# Side-chain chemistry at a minibinder interface with FliT

A surface that mixes hydrocarbon with charge poses a chemical problem: a binder must cover the nonpolar patches without depriving neighbouring polar groups of their partners. The site considered here, on the flagellar protein FliT from Pontibacillus, is such a surface, with leucine, valine and methionine interspersed among amides and charged side chains. The binder has 66 residues, arranged mainly as two helices. All structures and binding outcomes are computed predictions, and none is measured.

Target sequence: MSQVQKLHEVTSQLYELIQEEPKTEDREEIIEKVNDLLDKREVLLQDIQGPYSEEEKQLGKEIVHMDQYVQERTNALMKQVKMDIARTKKQKSSNQKYTNPYQNVSNYDGMFMDQKK

Starting binder sequence: MSRRRRSDEAVDEELRELSGEDQDEDALDEVSEAFRRAWENDDPDAARAAMAAWTRAMRDLLSRLL

Predicted starting complex, target first:
């Protein structure tokens, strides 16, 4: 199997994996699987060079098409995981410095959190 | 290198590491845009390079979250 065929296979697995929005409880498992596939893909991309056969060019088009979606969905998933981690840290930090949403909103520039104005 | 203060330099490095998560998001978006542009311009070498950059950056980031 050529390196481009292997790249297509790995990218297809990523594409399938991120098709469904995971539940919060499944996010860490999905992220771990994504990371494993990206490790394989990183190695493959280091080895892939031209000139390309016609088959490799066609596979390349499919790979690029899928990866536009893979990158968009994986970027969003990563943001969700970071938000989950930040939410846990924010709850701990709120206990330490106490933040009243009503009083802190005037000083805070979060538009989606700015309730008093 | 002009040192402002030793403590400021250490704080800057620490903040850079912590805020790297936000910078990582911006960098990922930029690489994804470069990937999209390379595809639109029929530039397969640029597309491969952008794909590789995204793959490395995302893998590094996910490894830190895990």
């Amino acid at each position: 199997m050529s390196q481009v065929q292997k790249l297509h296979e790995v990218t297809s697995q990523l594409y399938e994996l991120i098709q469904e929005e995971p539940k919060t409880e499944d996010r860490e498992e999905i992220i771990e699987k994504v990371n494993d596939l990206l490790d394989k893909r990183e190695v493959l991309l280091q080895d892939i060079q031209g000139p390309y056969s016609e088959e490799e060019k066609q596979l390349g088009k499919e790979i690029v098409h899928m990866d536009q979606y893979v990158q968009e969905r994986t970027n969003a998933l990563m943001k969700q995981v970071k938000m989950d981690i930040a939410r846990t840290k924010k709850q701990k930090s709120s206990n330490q410095k106490y933040t009243n949403p009503y009083q802190n909103v005037s000083n805070y520039d979060g538009m989606f959190m700015d309730q008093k104005k | 290198m002009s040192r402002r203060r030793r403590s400021d330099e250490a704080v800057d490095e620490e903040l850079r590491e912590l805020s790297g998560e936000d910078q990582d998001e911006d960098a990922l978006d930029e690489v994804s845009e470069a990937f999209r542009r390379a595809w639109e311009n029929d530039d397969p070498d640029a597309a491969r390079a952008a794909m590789a950059a995204w793959t490395r950056a995302m893998r590094d980031l996910l490894s830190r979250l895990l």

Each variant is made from the best design so far, called the baseline, and is compared with it.

## The core of helix 2 and the edge of helix 1

The first variant combines p.Ala57Thr and p.Met58Leu. Binder Ala57 has no steady partner, while Met58 lies against target Leu38, Thr74, Asn75 and Met78. Predicted binding against the baseline is a tie, so the starting design stays. Thr57 also finds no partner, and Leu58 retains Leu38 and Thr74 as the binder repositions. Leucine appears to supply enough of methionine's nonpolar surface despite its shorter reach.

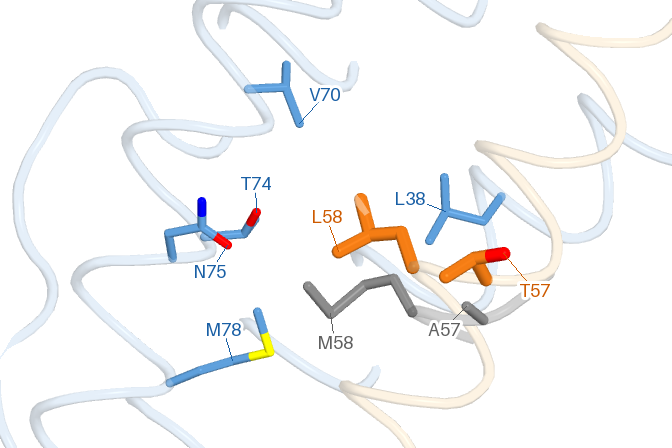
Substitutions p.Met58Leu and p.Ala57Thr near target Leu38, Thr74 and Met78, with old side chains gray, new ones orange and target residues blue. Throughout, dashed lines are the polar contacts of just the one model drawn; only those that persist from model to model count as bonds in the text.

The next variant pairs p.Trp54Phe with p.Met58Leu. Binder Trp54 covers target Leu38, Val70, Gln71 and Thr74 and hydrogen-bonds to Asn75, beside the Met58 contacts. Predicted binding goes down. No reliable arrangement of the complex emerges, so new contacts cannot be described. Phenylalanine lacks both the breadth and the NH donor of the indole, a plausible cost given that Leu58 is tolerated in the previous pairing.

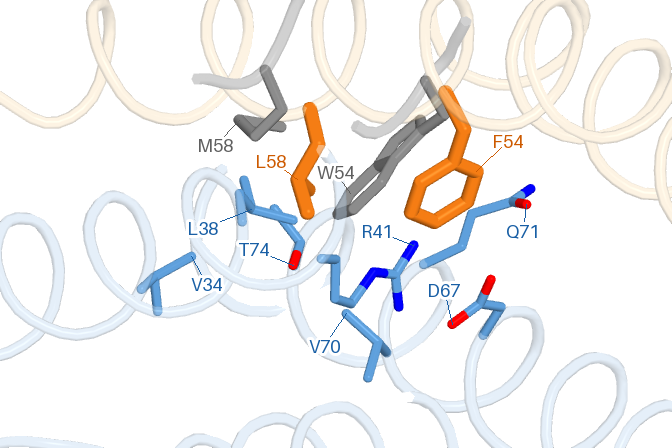
Substitutions p.Trp54Phe and p.Met58Leu with target Leu38, Val70, Gln71 and Thr74.

Another pairing joins p.Met51Ile to p.Met58Leu. Binder Met51 reaches target Arg41, Leu45, Ile63 and Asp67, while Met58 occupies its patch around Leu38. This variant's modelled binding is weaker than the baseline's. Its placement is again uncertain. A β-branched isoleucine may follow this surface less well than a flexible methionine, although the substitution is not tested alone.

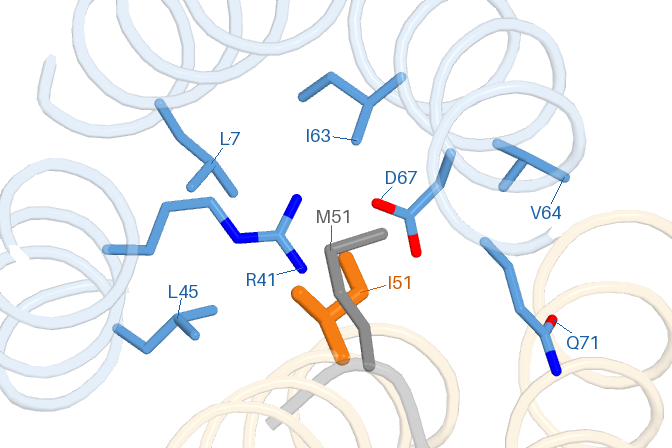
Substitution p.Met51Ile with target Arg41, Leu45, Ile63 and Asp67.

On helix 1, p.Glu25Gln and p.Asp29Gln neutralize two acids. Binder Glu25 touches target Lys79 and forms a salt bridge with Lys82, and Asp29 pairs with Lys79. The predicted strength of binding persists, and the baseline is kept. Gln25 only grazes the target and Gln29 has no lasting contact. These salt bridges seem to contribute little, as is common for ion pairs exposed to water.

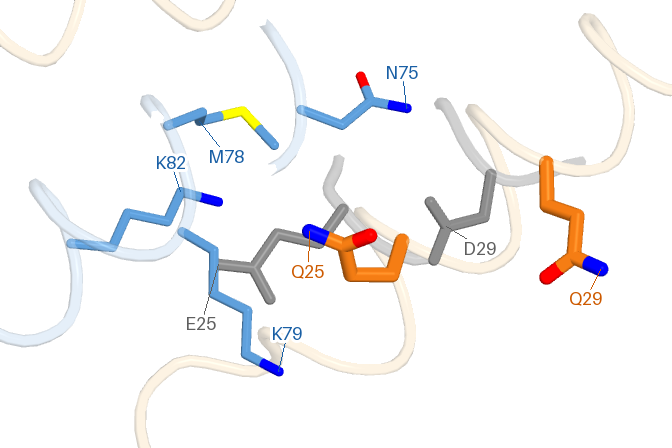
Substitutions p.Glu25Gln and p.Asp29Gln with target Asn75, Met78, Lys79 and Lys82.

The combination of p.Glu25Lys and p.Met58Ala alters both the binder acid beside target Lys82 and the methionine spanning target Leu38 and Met78. Relative to the baseline, computed binding deteriorates. The binder moves, Lys25 has no partner, and Ala58 scarcely reaches Leu38 and Met78. Lost nonpolar bulk, a positive charge near the target's lysines, or both could be responsible.

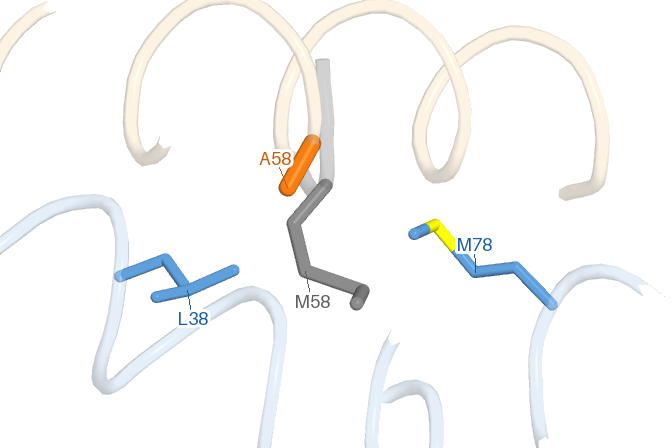
Substitution p.Met58Ala with target Leu38 and Met78, the old binder superimposed on the new pose.

Substitutions p.Trp54Met and p.Thr55Ser affect adjacent binder residues. Trp54 spans target Leu38, Val70, Gln71 and Thr74, while Thr55 touches Leu38 and Glu42 and hydrogen-bonds to Arg41. The predicted advantage goes to the baseline. The variant has no dependable modelled position. Removing a ring system and a methyl group together probably leaves too little surface to seat the helix.

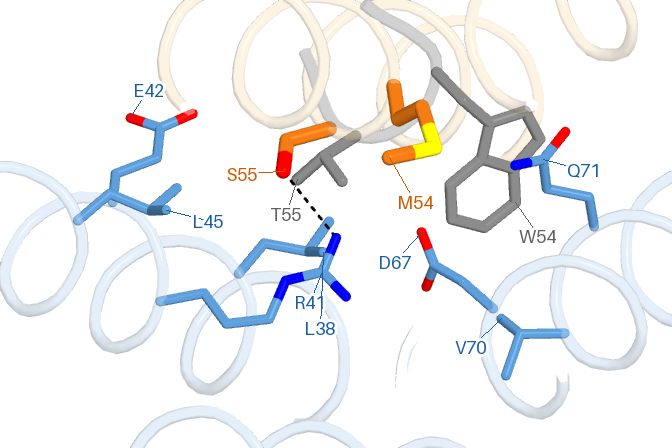
Substitutions p.Trp54Met and p.Thr55Ser with target Leu38, Arg41, Val70 and Gln71.

## The interhelical turn and the C-terminal end

Substitutions p.Trp39Ile and p.Leu66Gln lie at opposite ends of the interface. Binder Trp39 rests against target Lys61, Val64 and Gln68, and the terminal Leu66 against Ile31, Glu32 and Asn35. Predicted binding goes up, and this variant becomes the baseline. The binder settles differently, with Ile39 meeting target Tyr52 and Lys57 and Gln66 retaining only Ile31. Binder Leu28, Phe35 and Arg36 gain contacts with target Gln71, Ile63 and Lys61, respectively, while binder Asp29 loses its salt bridge. A smaller residue at 39 may permit this seating, but the two contributions cannot be separated.

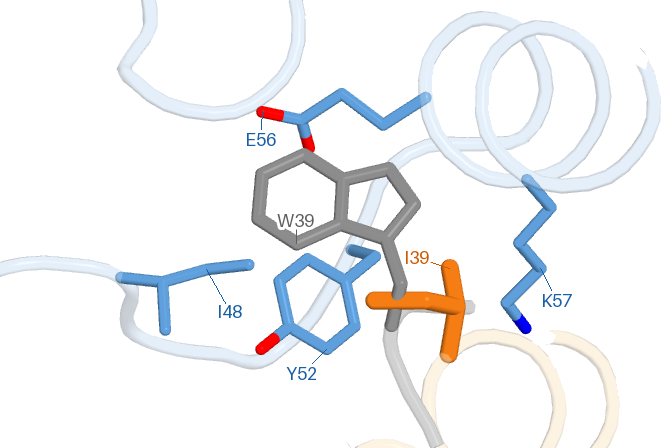
Substitution p.Trp39Ile with target Ile48, Tyr52, Glu56 and Lys57, the old binder superimposed on the new pose.

The following variant carries p.Ile39Leu and p.Met51Glu. Binder Ile39 touches target Tyr52 and Lys57, and Met51 now lies along Arg41 and Leu45. Modelled binding is weaker than that of the baseline. Leu39 keeps only Tyr52. Glu51 forms a salt bridge with Arg41 but also approaches target Asp67, so repulsion and the cost of stripping water from a carboxylate may outweigh the new ion pair.

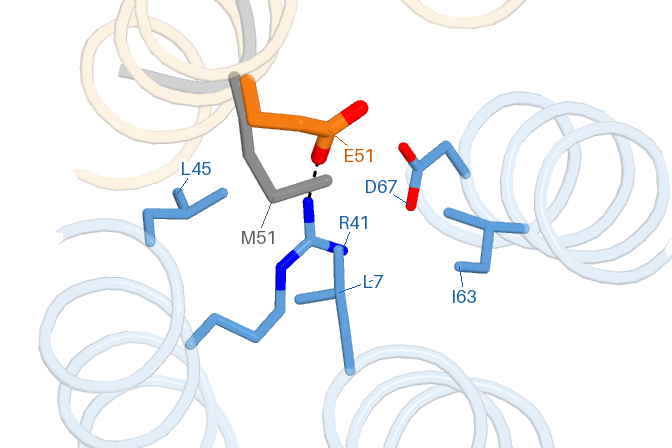
Substitution p.Met51Glu with target Arg41, Leu45, Ile63 and Asp67.

Substitutions p.Glu40Ile and p.Arg64Met replace charged residues with nonpolar ones. Binder Glu40 makes a backbone hydrogen bond to target Lys57, and Arg64 leans against Met78. The predicted strength of binding shrinks. Neither new side chain engages the target, and the displaced binder loses the contacts of its Phe35, Arg36 and Ile39 with target Ile63, Lys61 and Tyr52. Added hydrophobicity seems to offer nothing where it meets no matching surface.

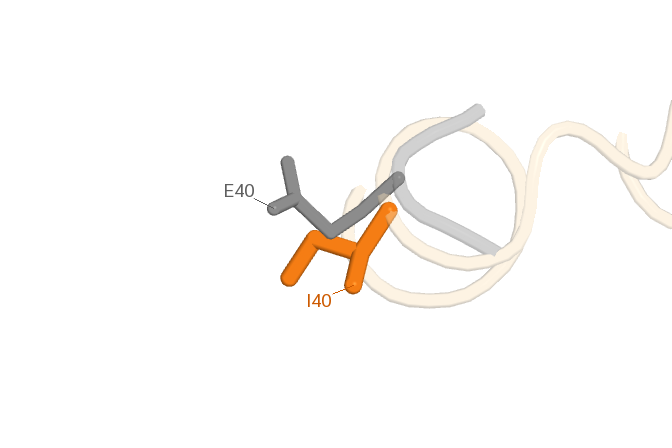
Substitution p.Glu40Ile, with the old binder superimposed on the new pose and no target residue close enough to draw.

## The target helix from Gln68 to Met78

Next come p.Asp29Tyr and p.Leu61Lys. Binder Asp29 only brushes target Gln68, whereas Leu61 contacts Thr74 and Met78. Relative to the baseline, predicted binding improves, and both substitutions are carried forward. Tyr29 lies against target Gln68 and Gln71 and hydrogen-bonds to Glu72. Binder Lys61 preserves the leucine's contacts and adds a hydrogen bond to target Asn75. Each new residue has a nonpolar body and a polar tip, which plausibly suits this mixed surface, though neither can take sole credit.

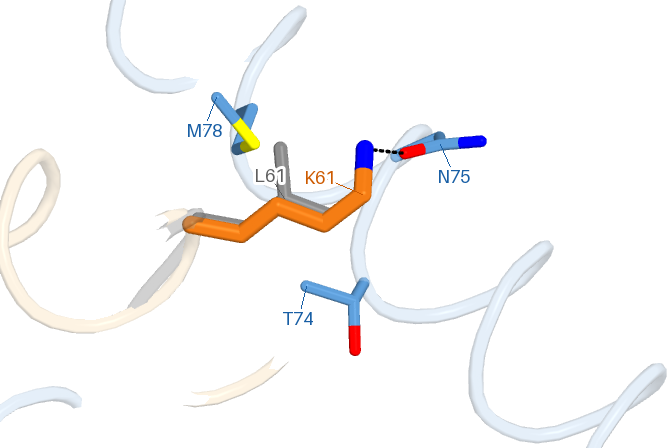
Substitution p.Leu61Lys with target Thr74, Asn75 and Met78.

The pair p.Trp54Phe and p.Met58Leu returns on this baseline, where binder Trp54 touches target Asp67 and Val70, and Met58 touches Gln71 and Thr74. The computed advantage lies with the baseline. Phe54 contacts Asp67 and Gln71 but gives up Val70, while Leu58 meets Leu38 and Thr74. Since the indole has no hydrogen bond to the target here, size and shape are the likelier explanation for any preference for tryptophan.

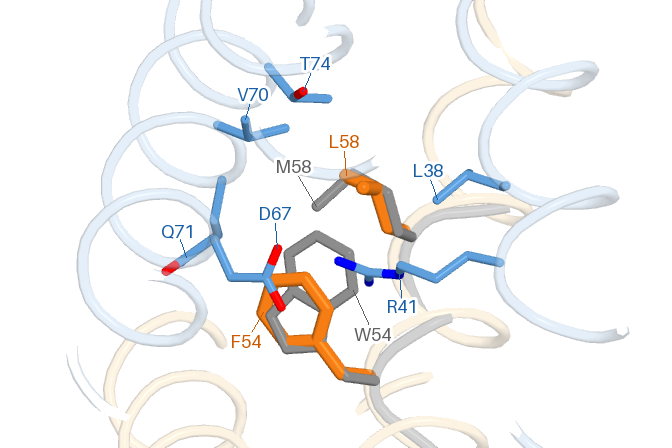
Substitutions p.Trp54Phe and p.Met58Leu with target Leu38, Asp67, Val70 and Gln71.

Substitutions p.Tyr29Asp and p.Ile39Trp restore two starting residues. Binder Tyr29 engages target Gln68, Gln71 and Glu72, and Ile39 engages Tyr52 and Lys57. Predicted binding drops sharply. Asp29 hardly reaches Gln71, and Trp39 turns to target Lys61, with which binder Arg36 loses contact. The result supports the value of Tyr29 and Ile39 as a pair without apportioning it.

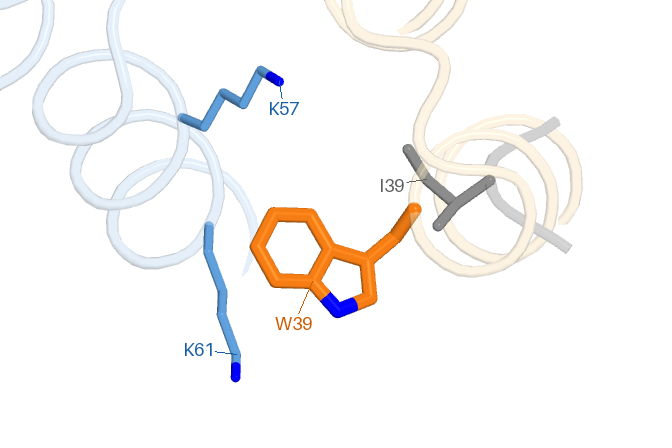
Substitution p.Ile39Trp with target Lys57 and Lys61, the old binder superimposed on the new pose.

Substitutions p.Asp24Phe and p.Ser63Ala concern binder residues with no steady target contact. The variant's modelled binding is stronger than the baseline's, and it becomes the new baseline. Neither replacement engages the target, although binder Lys61 gains hydrogen bonds to target Thr74 and the backbone of Gln71. Alanine favors helices and might act indirectly, but contacts at the substituted positions do not explain the gain.

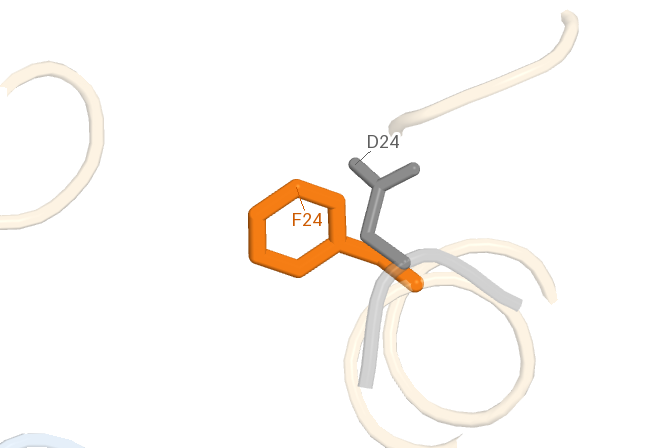
Substitution p.Asp24Phe, with no target residue close enough to draw.

## The central contacts and their polar flanks

Substitutions p.Met51Ala and p.Met58Leu replace two binder methionines, the former against target Arg41 and Leu45, the latter against Leu38, Gln71 and Thr74. The predicted strength of binding declines. Ala51 retains only Leu45, and Leu58 loses Gln71. Taken with the isoleucine and glutamate variants, this suggests that position 51 needs a long, flexible, uncharged side chain.

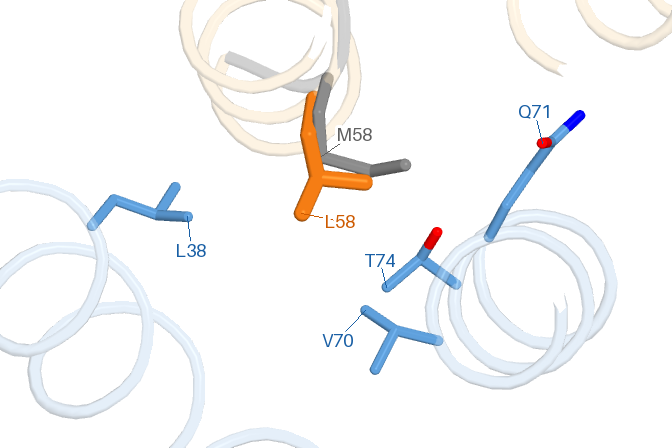
Substitution p.Met58Leu with target Leu38, Val70, Gln71 and Thr74.

The next variant has p.Glu33Asp and p.Arg59Gln. Binder Glu33 hydrogen-bonds to target Gln68, while Arg59 touches Leu38 and forms a salt bridge with Asp39. Computed binding is essentially unchanged, and the baseline stands. Asp33 loses its hydrogen bond, but Gln59 keeps Leu38 and hydrogen-bonds to target Asn35 and Asp39. A neutral amide can apparently stand in for the ion pair.

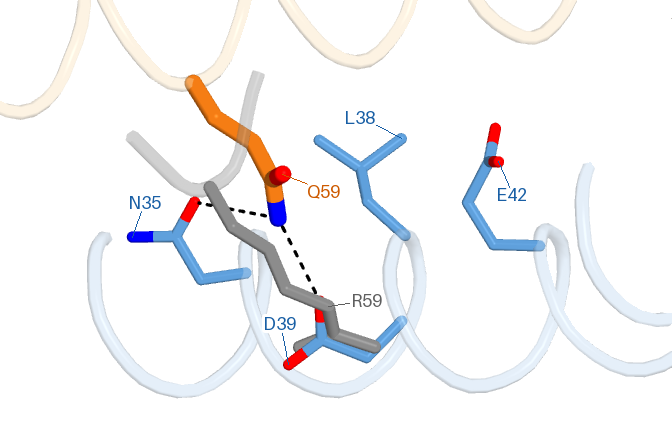
Substitution p.Arg59Gln with target Asn35, Leu38, Asp39 and Glu42.

Substitution p.Arg36Leu is then combined with p.Met58Leu. Binder Arg36 lies along target Lys61 and Val64, and Met58 along Leu38, Gln71 and Thr74. The prediction is a tie, so neither substitution is kept. Leu36 contacts target Gly60 and Lys61, and Leu58 holds Leu38 and Thr74. Position 36 seems to contribute through its hydrocarbon portion, and leucine again appears acceptable at 58.

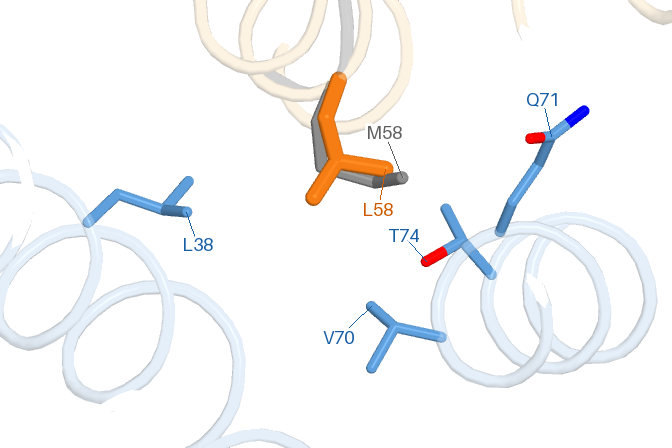
Substitution p.Met58Leu with target Leu38, Val70, Gln71 and Thr74.

Substitutions p.Tyr29Glu and p.Trp54Phe change two binder aromatics. Tyr29 rests on target Gln68, and Trp54 on Asp67 and Val70. Predicted binding falls far below the baseline's. Glu29 makes only glancing contact with Gln68 and Gln71, and Phe54 again lacks Val70. Binder Glu33 also loses its hydrogen bond to Gln68. Reduced ring surface on both helices is a likely cause, perhaps compounded by placing an acid near target Glu72.

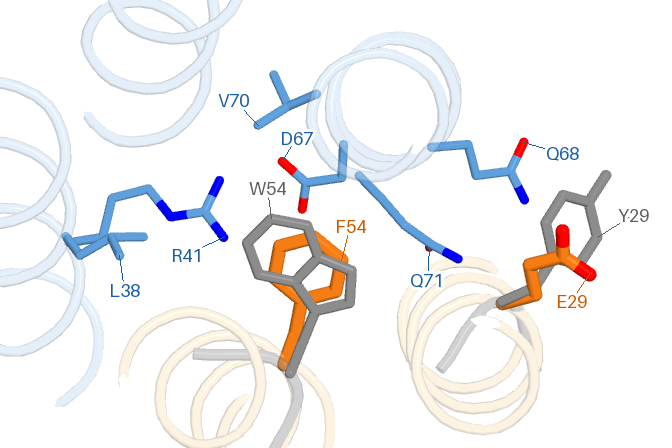
Substitutions p.Trp54Phe and p.Tyr29Glu with target Asp67, Gln68, Val70 and Gln71.

Another variant joins p.Ala47Gly to p.Lys61Tyr. Binder Ala47 skims target Leu45 and Ile48, while binder Lys61 touches Met78 and hydrogen-bonds to Thr74, Asn75 and the Gln71 backbone. Modelled binding is much weaker than that of the baseline. Gly47 has no contact, and Tyr61 meets Met78 and Lys82 without replacing the hydrogen bonds. The binder moves, and its Glu25 loses hydrogen bonds to target Gln71 and Asn75. Disruption of this polar network probably matters, and glycine may also loosen helix 2.

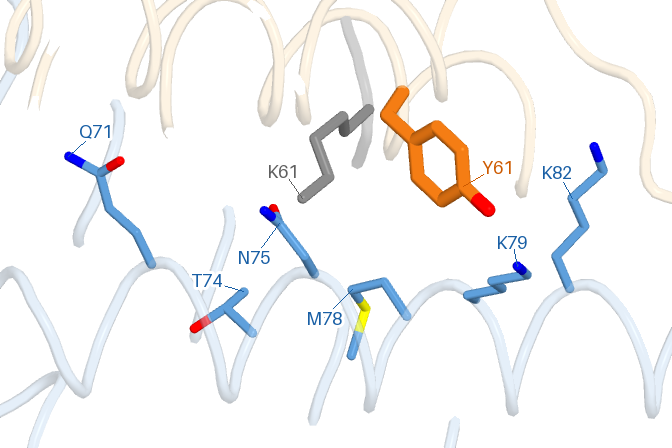
Substitution p.Lys61Tyr with target Gln71, Thr74, Asn75, Met78 and Lys82.

Substitutions p.Arg48Leu and p.Thr55Trp both lie on helix 2. Binder Arg48 runs along target Leu45, Gln46 and Ile48, hydrogen-bonding to the Ile48 backbone, and Thr55 sits against Leu38 and Glu42. The predicted strength of binding shrinks greatly. The complex cannot be placed with any certainty. Tryptophan may be too large for the space at 55, and leucine cannot reproduce the arginine's hydrogen bond.

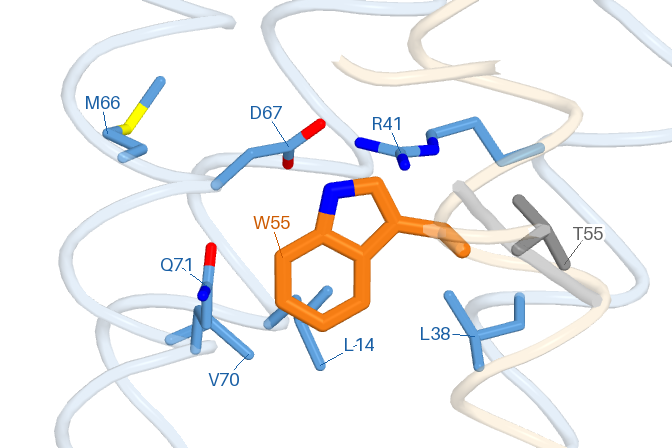
Substitution p.Thr55Trp with target Leu38, Arg41, Asp67 and Val70, the variant superimposed on the earlier design's pose.

## The assembled interface

The best design carries p.Asp24Phe, p.Asp29Tyr, p.Trp39Ile, p.Leu61Lys, p.Ser63Ala and p.Leu66Gln. Its interface is modelled with confidence, and its predicted binding is far stronger than that of the starting design.

Final binder sequence: MSRRRRSDEAVDEELRELSGEDQFEDALYEVSEAFRRAIENDDPDAARAAMAAWTRAMRDKLARLQ

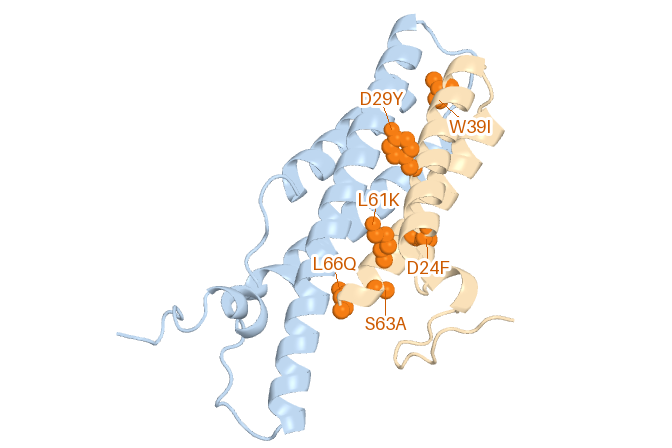
The whole final complex, with the target pale blue, the binder pale orange and side chains that differ from the start as orange spheres.

Because the substitutions come in pairs, preferences at single positions remain inferences. The predictions favor a nonpolar core on binder helix 2: a flexible methionine at 51 against target Arg41 and Leu45, a broad tryptophan at 54 over Asp67 and Val70, a compact threonine at 55, and methionine or leucine at 58 against Leu38 and Thr74. Binder Leu62 and Leu65, which are never varied, extend this surface toward target Ile31, Val34 and Val81.

Around the core, the predictions favor side chains that combine hydrocarbon with hydrogen-bonding groups. These are tyrosine at binder position 29 against target Gln68, lysine at 61 reaching Gln71, Thr74 and Asn75, and arginine at 48 along Leu45 to Ile48. They also favor isoleucine at 39, facing target Tyr52 and Lys57. Binder positions 36 and 59 appear not to need their charge, and the starting salt bridges to target Lys79 and Lys82 seem dispensable.

The predictions disfavor smaller residues at binder position 54, alanine at 51 or 58, an acid at 51 near target Asp67, acids in place of Tyr29, and bulky rings at 39, 55 or 61.